# Side-chain changes in a minibinder against a Helicobacter barstar-domain protein

The site on this barstar (barnase inhibitor) domain-containing protein from Helicobacter poses a mixed chemical problem. Its helices present methionine, valine and alanine close to charged residues, while a strand offers backbone groups for hydrogen bonding. A binder has to cover nonpolar surface without leaving the polar groups beside it buried and unpaired. The structures and binding outcomes described here are all computer predictions, not measurements.

Target sequence: MNYTKKDNRIYTLKSMDEVMLKDDKDLFVVRLDGSKLHTFDMFEKVAKAAFQTPTDENMFWLDEPGNPWVCWIEELDWLLDAGFNSFALIVENWSKALDRDSKEEKEFLLYNFQETCDYWAYEVVECSLGGEPKDFNIYLVG

Starting binder sequence: SLSASVQQSLRELAAYHEYLSDENLVNAFRVMAKREGVTVDDDEALEEIVADVVEVAEEVGEEELAEFIIEALKDLVEEQRAAAAQ

The predicted pose of the binder on its target:
């Protein structure tokens, strides 16, 4: 019943050469080009698709408009059931991301990134029935 | 035929494909096949489908791409189920 907390982090890097991922078939990698993702809403929708989020009627909470990022990123059962046990989000051209949004919207995305890292690192144990910590690391490149 | 949920997920994949790498698309097909009860361990088969999807995407609109993707996964799933039945 006691789980070891993961050391999940947001890494801020200058180039893809600095991204150090394990060569592991059980690692699910999402890699996005931030220069194409001009708003929070656009970023969230593209990421949601990249994480293969279901649109099943029985999982309607994955589309909650009041909390769009959190409602699906903390579930990921469809990936766990497919055999993945760790996650990486890579955002290339990070400095260009959300360029049509206010500074506050980009800071809100960063806040959500940190909450995601924390959720999978330890909060999942108390927030989800039978939840276990998972590696979830975020790489902001460029 | 594929479940309605998987078909809708594939339509979303078609809508956002230009933001996804080939590796992400390969993983998407692997996950979607798994949701249909099929484990695909053959990365080359998935890479060939993704190459076709990328090529078709250059010539057709989103709706036609979605139909191509749905049919491609359907064919993959049927192929794998037939192989497992032998």
């Amino acid at each position: 019943m006691n789980y070891t907390k993961k050391d999940n982090r947001i890494y801020t890097l200058k180039s893809m050469d600095e991204v150090m991922l394990k060569d592991d078939k059980d690692l699910f990698v999402v890699r996005l080009d931030g220069s194409k993702l001009h708003t929070f809403d656009m970023f969230e929708k593209v990421a949601k698709a990249a994480f293969q989020t279901p649109t099943d009627e029985n999982m309607f909470w994955l589309d909650e408009p009041g909390n769009p990022w959190v409602c699906w990123i903390e579930e990921l059962d469809w990936l766990l059931d497919a055999g993945f046990n760790s996650f990486a989000l890579i955002v290339e051209n990070w400095s260009k991301a959300l360029d049509r949004d206010s500074k506050e919207e980009k800071e809100f995305l960063l806040y959500n990134f940190q909450e995601t890292c924390d959720y999978w690192a330890y909060e999942v144990v108390e927030c989800s029935l039978g939840g276990e910590p998972k590696d979830f690391n975020i790489y902001l490149v460029g | 035929s594929l479940s309605a949920s998987v078909q809708q997920s594939l339509r979303e994949l078609a809508a956002y494909h230009e933001y996804l790498s080939d590796e992400n698309l390969v993983n998407a097909f692997r996950v979607m096949a798994k949701r249909e009860g099929v484990t695909v361990d053959d990365d080359e088969a998935l890479e060939e489908i993704v190459a076709d999807v990328v090529e078709v995407a250059e010539e057709v609109g989103e709706e036609e791409l979605a139909e191509f993707i749905i049919e491609a996964l359907k064919d993959l799933v049927e192929e794998q189920r037939a192989a497992a039945a032998q």

The binder has 86 residues and meets the target mainly through its first two helices. Each mutant is compared with the parent, meaning the best design at that point, and a change is carried forward only where stated.

## Tyrosine 19 to glutamate

Binder Tyr19, in helix 1, rests against target Lys36, Leu37, Met42 and Val46. Changing it to glutamate is predicted to be strongly deleterious. The mutant cannot be placed on the target with confidence, so its contacts are unknown. A carboxylate is probably a poor substitute for an aromatic ring on this largely nonpolar patch, even with a lysine nearby.

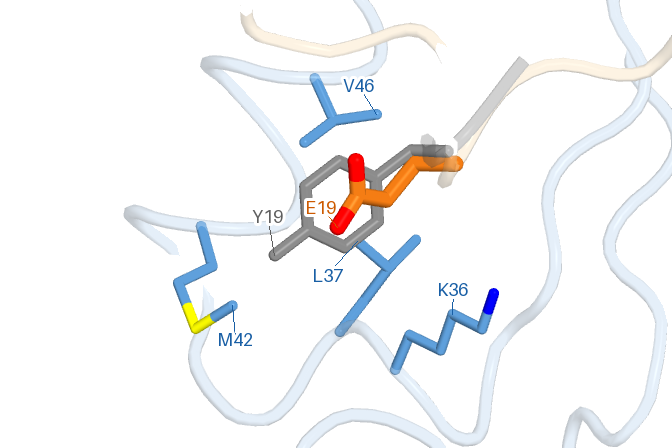
Tyrosine 19 to glutamate, with the old side chain in gray, the new one in orange, and target Lys36, Leu37, Met42 and Val46 in blue. Here and below, any dashes link polar atoms that lie close in one sampled model; the text goes by what most predictions agree on, which may be fewer bonds.

## Asparagine 24 to aspartate

In helix 2, binder Asn24 forms a hydrogen bond with the backbone of target Arg31. Aspartate here is expected to enhance affinity, and this mutant becomes the parent. The backbone hydrogen bond persists. Since the two side chains have nearly the same shape, the gain plausibly comes from the negative charge, which can make a better hydrogen-bond acceptor and complement the nearby arginine.

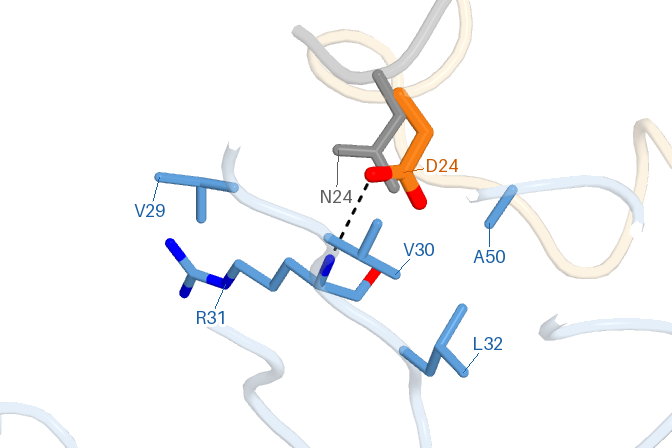
Asparagine 24 to aspartate, beside target Val29, Val30, Arg31, Leu32 and Ala50.

## Tyrosine 16 to arginine

Binder Tyr16, in helix 1, lies across Lys45, Val46 and Ala49 of a target helix. The arginine mutant scores below the parent. Of those partners, Arg16 keeps only Ala49. A flexible chain likely covers the helix less well than a ring, and its positive charge may be unwelcome near target Lys45.

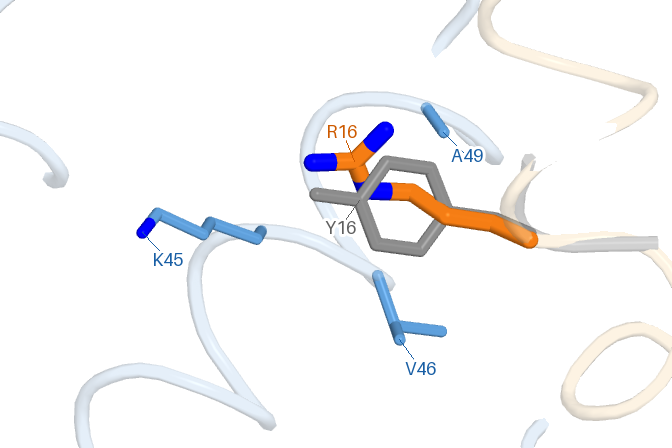
Tyrosine 16 to arginine, with target Lys45, Val46 and Ala49.

## Glutamine 8 to asparagine

Binder Gln8, in helix 1, only grazes target Thr55. Shortening it to asparagine is predicted to be neutral, and the parent keeps glutamine. Asn8 makes the same glancing contact, which suggests that the length of an amide side chain matters little at this edge of the interface.

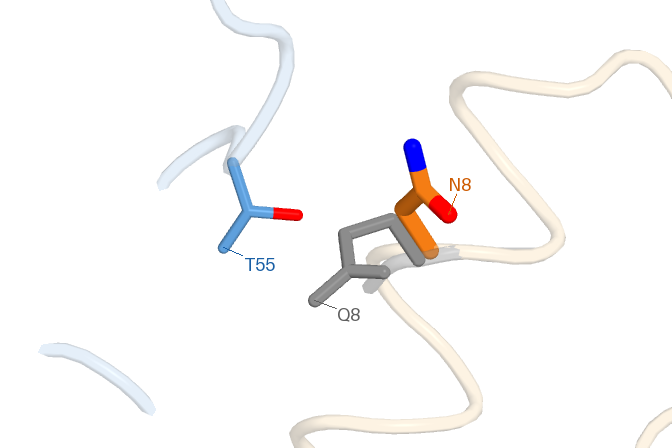
Glutamine 8 to asparagine, near target Thr55.

## Methionine 32 to phenylalanine

Binder Met32, in helix 2, leans on Gln52 in a target loop. The phenylalanine mutant is expected to be a weaker binder. Phe32 still meets Gln52, so the contacts do not explain the loss. A rigid ring may simply be harder to accommodate than flexible methionine.

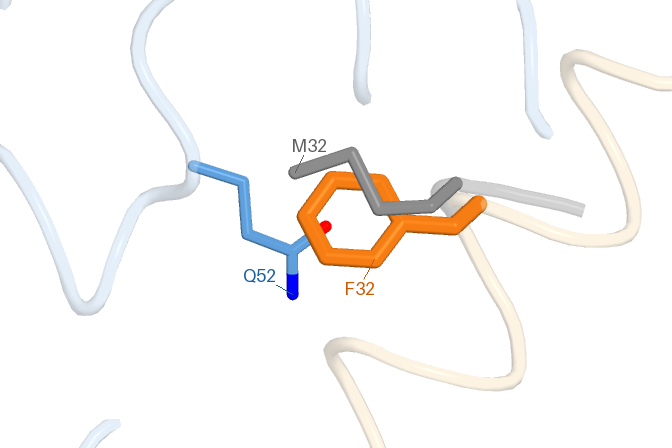
Methionine 32 to phenylalanine, next to target Gln52.

## Isoleucine 70 to glutamine

Binder Ile70 sits in helix 4 and has no lasting contact with the target. The change to glutamine is predicted to be beneficial and joins Asp24 in the parent. Gln70 also stays clear of the target, while binder Met32 loses its contact with target Gln52. Neither observation accounts for the gain, though an indirect effect on how the binder's helices settle is possible.

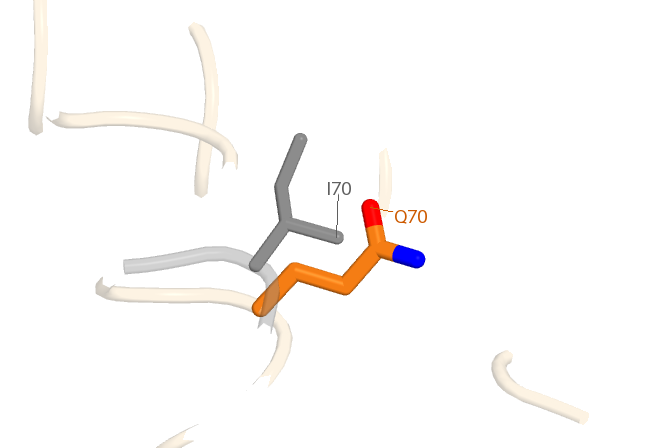
Isoleucine 70 to glutamine, with no target residue close enough to be drawn.

## Aspartate 24 to alanine

In this parent, binder Asp24 lies against target Arg31 and hydrogen-bonds to its backbone. Alanine is expected to reduce affinity sharply. No reliable bound arrangement emerges for the mutant. A methyl group supplies neither a hydrogen bond nor a charge, so the change probably removes an anchor for helix 2.

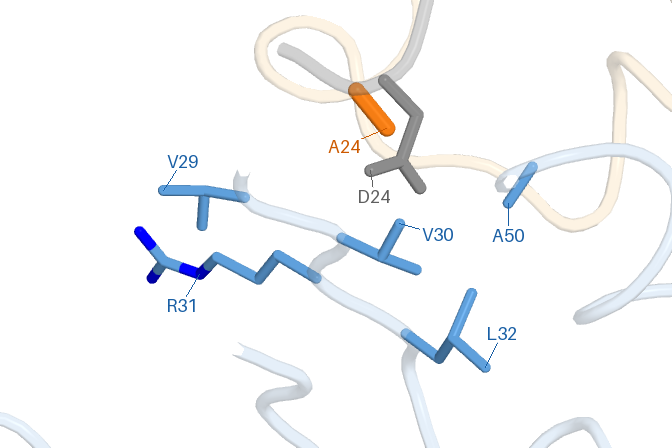
Aspartate 24 to alanine, with target Val29 through Leu32 and Ala50.

## Aspartate 24 to tyrosine

Here a large aromatic residue replaces binder Asp24, the partner of the target Arg31 backbone. This mutant scores far below the parent. Its position on the target is also uncertain. Tyrosine can form hydrogen bonds, but its hydroxyl likely sits too far out to stand in for the short carboxylate, and its ring may crowd the strand.

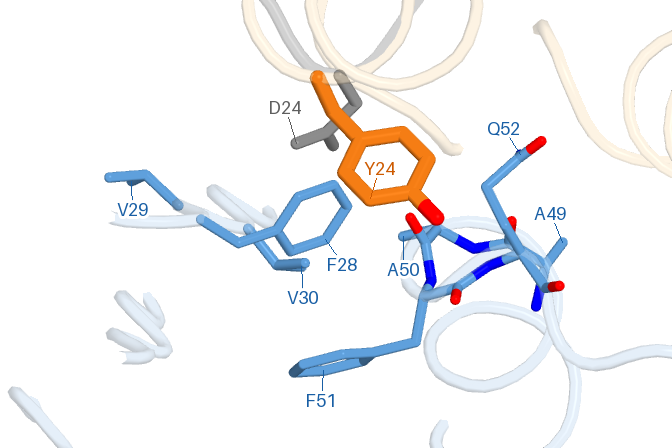
Aspartate 24 to tyrosine, laid onto the parent's pose, with target Phe28 through Val30 and Ala49 through Gln52.

## Arginine 35 to leucine

Binder Arg35, in helix 2, touches target Pro54 in the starting design but has no consistent partner in the current parent. Leucine at this position is predicted to be deleterious. Leu35 finds no consistent partner either, while binder Glu12 and Met32 gain contacts with target Thr55 and Gln52, respectively. These contacts leave the loss unexplained. The position may prefer a long, charged side chain to a branched, nonpolar one.

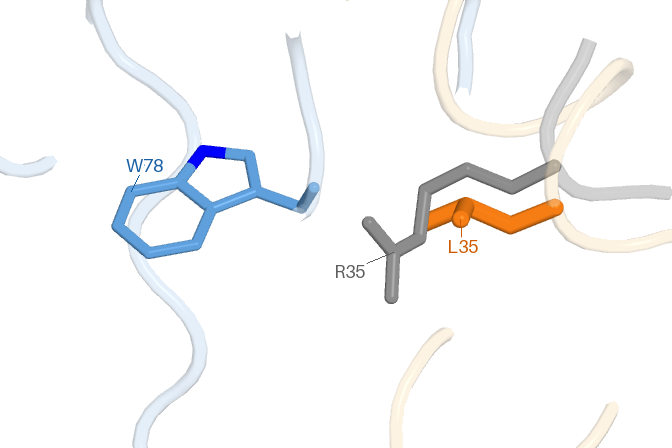
Arginine 35 to leucine, near target Trp78.

## Leucine 13 to tyrosine

Binder Leu13, in helix 1, lightly brushes target Ala49 and Gln52. With tyrosine, the design is expected to be a much weaker binder. Tyr13 brushes only Ala49, and binder Ala28 loses its contact with target Gln52. Elsewhere, binder Ser5 gains a hydrogen bond to target Asp56, and binder Glu12 meets target Thr55. These scattered shifts suggest that the larger ring disturbs how the two helices sit on the target.

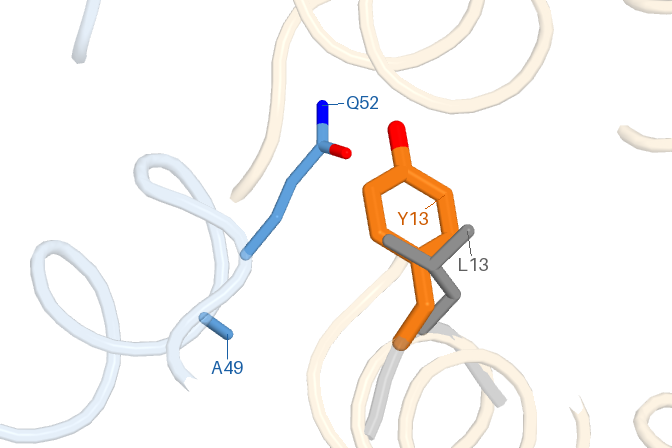
Leucine 13 to tyrosine, with target Ala49 and Gln52.

## Asparagine 27 to leucine

Binder Asn27, in helix 2, sits against target Phe28 and hydrogen-bonds to the backbone of target Val29. Leucine is expected to reduce affinity. Leu27 keeps Phe28 and reaches target Phe84, and binder Glu12 and Met32 pick up target Thr55 and Gln52, but the hydrogen bond is gone. The added contact apparently does not repay the loss of a polar partner for the strand.

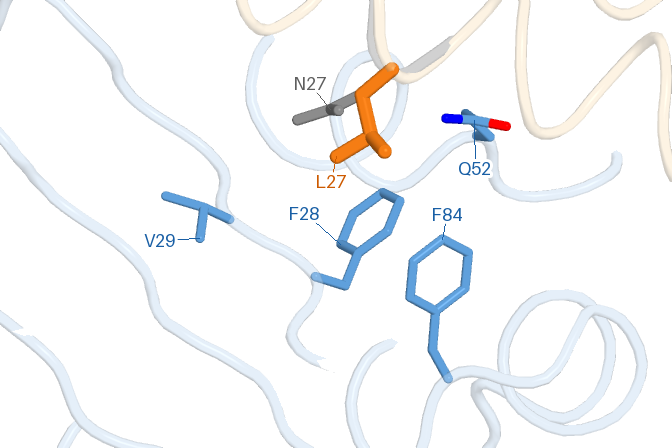
Asparagine 27 to leucine, among target Phe28, Val29, Gln52 and Phe84.

## Tyrosine 16 to glutamine

Binder Tyr16 still covers target Lys45, Val46 and Ala49. Replacing it with glutamine is predicted to be highly deleterious. Gln16 retains Lys45 and Ala49 but loses Val46, and target Gln52 trades binder Ala28 for Met32. Both arginine and glutamine give up Val46, which points to coverage of this nonpolar side chain as an important job of the ring.

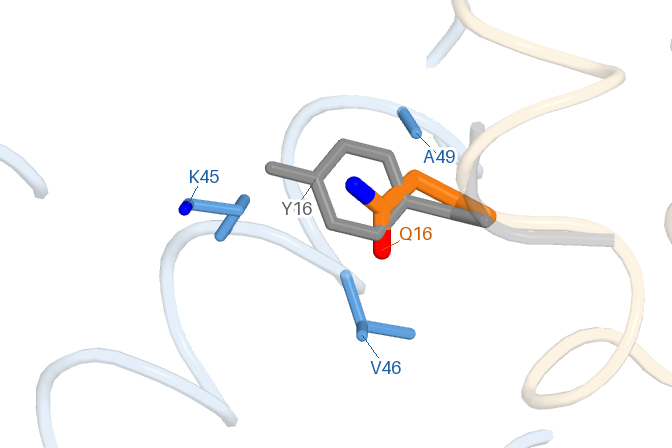
Tyrosine 16 to glutamine, beside target Lys45, Val46 and Ala49.

## Lysine 34 to histidine

Binder Lys34, in helix 2, contacts Ala82 in a target helix. The histidine mutant scores above the parent, so His34 is carried forward with Asp24 and Gln70. It rests on target Asp81 and Ala82 and hydrogen-bonds to the Asp81 backbone. Binder Asp24 and Arg35 also gain contacts with target Val30 and Pro54, respectively, while binder Tyr16 loses target Ala49. The compact ring probably helps by offering a flat surface and a well-placed polar nitrogen together.

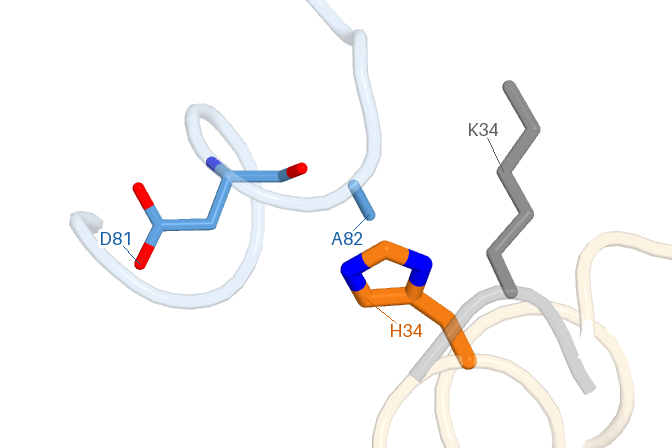
Lysine 34 to histidine, with target Asp81 and Ala82.

## Histidine 34 to asparagine

Binder His34 now touches target Asp81 and Ala82 and bonds to the Asp81 backbone. Asparagine in its place is expected to give a weaker binder. Asn34 keeps only Ala82. Binder Ser9 also loses its hydrogen bond to target Gln52, and binder Tyr19 and Asp24 part from target Leu37 and Val30, although binder Tyr16 regains target Ala49. Lysine and asparagine can both donate hydrogen bonds, so histidine's advantage likely lies in its reach and shape.

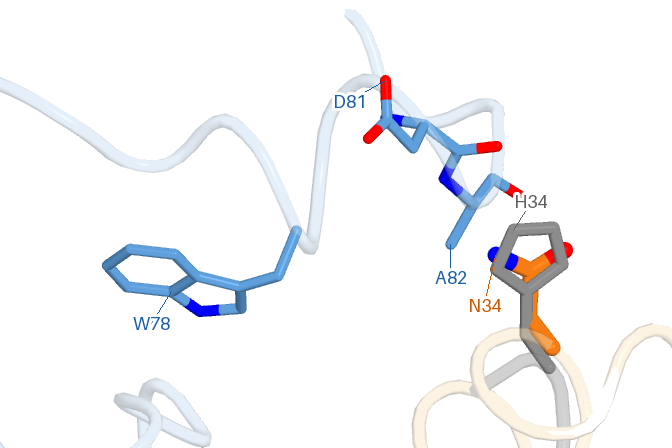
Histidine 34 to asparagine, near target Trp78, Asp81 and Ala82.

## Aspartate 24 to glutamine

Binder Asp24 lies against target Val30 and Arg31, still bonded to the Arg31 backbone. Glutamine is expected to reduce affinity greatly. Gln24 touches both residues but makes no such bond. The hydrogen bonds from binder Ser9 to target Gln52 and from the binder's Glu18 backbone to target Lys36 disappear too, as does the contact of binder Glu23 with target Val29. Since neutral asparagine can bond to the Arg31 backbone, glutamine's extra length is probably at fault, in addition to its missing charge.

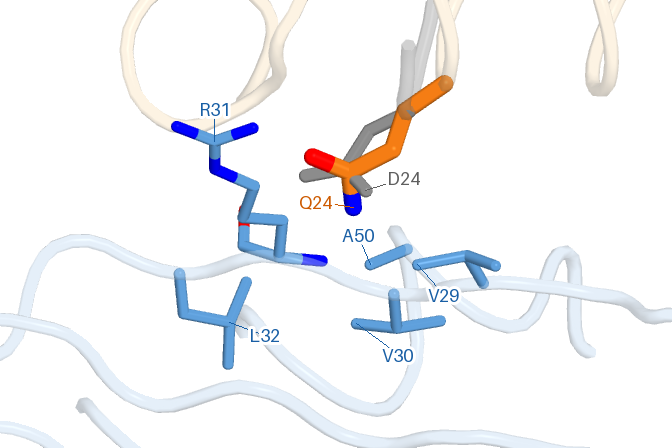
Aspartate 24 to glutamine, alongside target Val29 through Leu32 and Ala50.

## Arginine 35 to lysine

In this parent, binder Arg35 rests on target Pro54. The lysine mutant scores about level with the parent, and arginine stays. Lys35 only skims target Gln52, Pro54 and Trp78. Binder Tyr16 regains target Ala49, while binder Ser9 loses its bond to target Gln52. Taken with the leucine result on an earlier parent, this suggests that a flexible, positive side chain matters more here than close contact with Pro54.

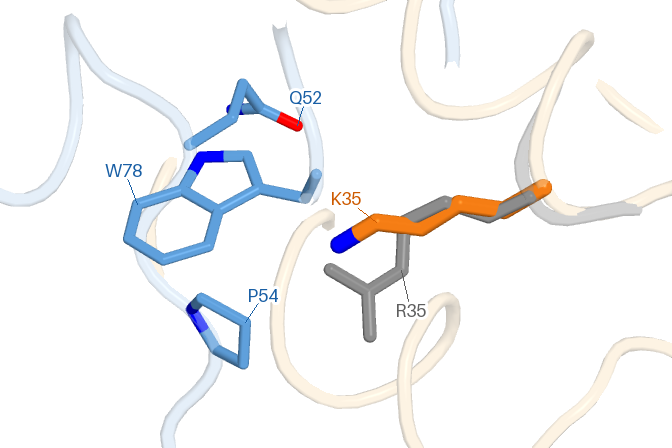
Arginine 35 to lysine, with target Gln52, Pro54 and Trp78.

## Tyrosine 19 to aspartate

Binder Tyr19 continues to span target Lys36, Leu37, Met42 and Val46. The aspartate mutant scores far below the parent. Asp19 reaches only Val46. Binder Ser9 and Ala28 lose their interactions with target Gln52, and binder His34 its bond to target Asp81, although binder Glu12 and Tyr16 gain target Thr55 and Ala49. As with glutamate, the likely cause is a smaller, charged group on a patch that suits a broad ring.

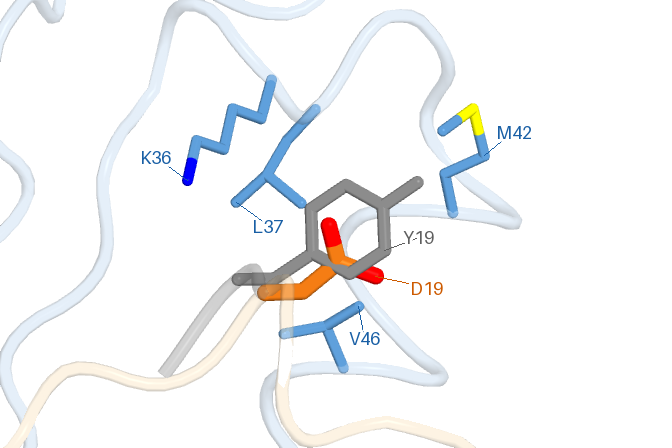
Tyrosine 19 to aspartate, with target Lys36, Leu37, Met42 and Val46.

## The resulting design

The best design combines asparagine 24 to aspartate, lysine 34 to histidine and isoleucine 70 to glutamine. It is expected to be a much stronger binder than the starting design, and its interface is predicted with confidence.

Final binder sequence: SLSASVQQSLRELAAYHEYLSDEDLVNAFRVMAHREGVTVDDDEALEEIVADVVEVAEEVGEEELAEFIQEALKDLVEEQRAAAAQ

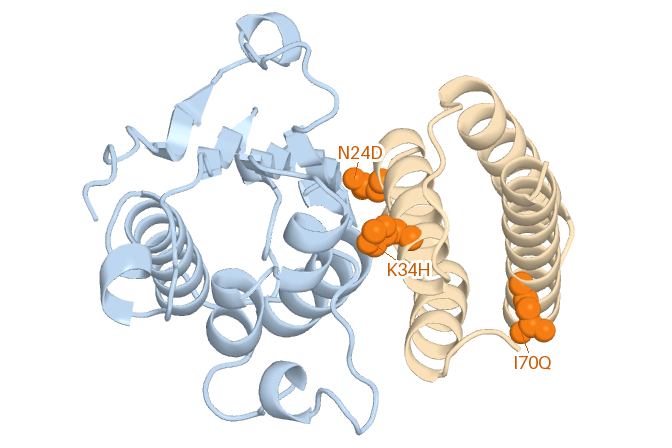
The final complex, with the target in pale blue, the binder in pale orange and the side chains that differ from the start as orange spheres.

## What this target wants from a binder

The predictions favor tyrosines at binder positions 16 and 19, covering the nonpolar surface around target Met42 and Val46. Along the target strand they favor short polar side chains that bond to the backbone: aspartate at 24 for target Arg31 and asparagine at 27 for target Val29. Farther along helix 2, histidine at 34 is preferred to lysine or asparagine beside target Asp81 and Ala82, and either arginine or lysine serves at 35. Glutamine is favored over isoleucine at 70, for reasons the interface does not reveal.

The same predictions argue against acidic residues at 19, arginine or glutamine at 16, and replacements at 24 or 27 that give up the backbone hydrogen bonds. They also disfavor leucine at 35 and the aromatic rings tried at 13 and 32, where added bulk brings those positions no new partners.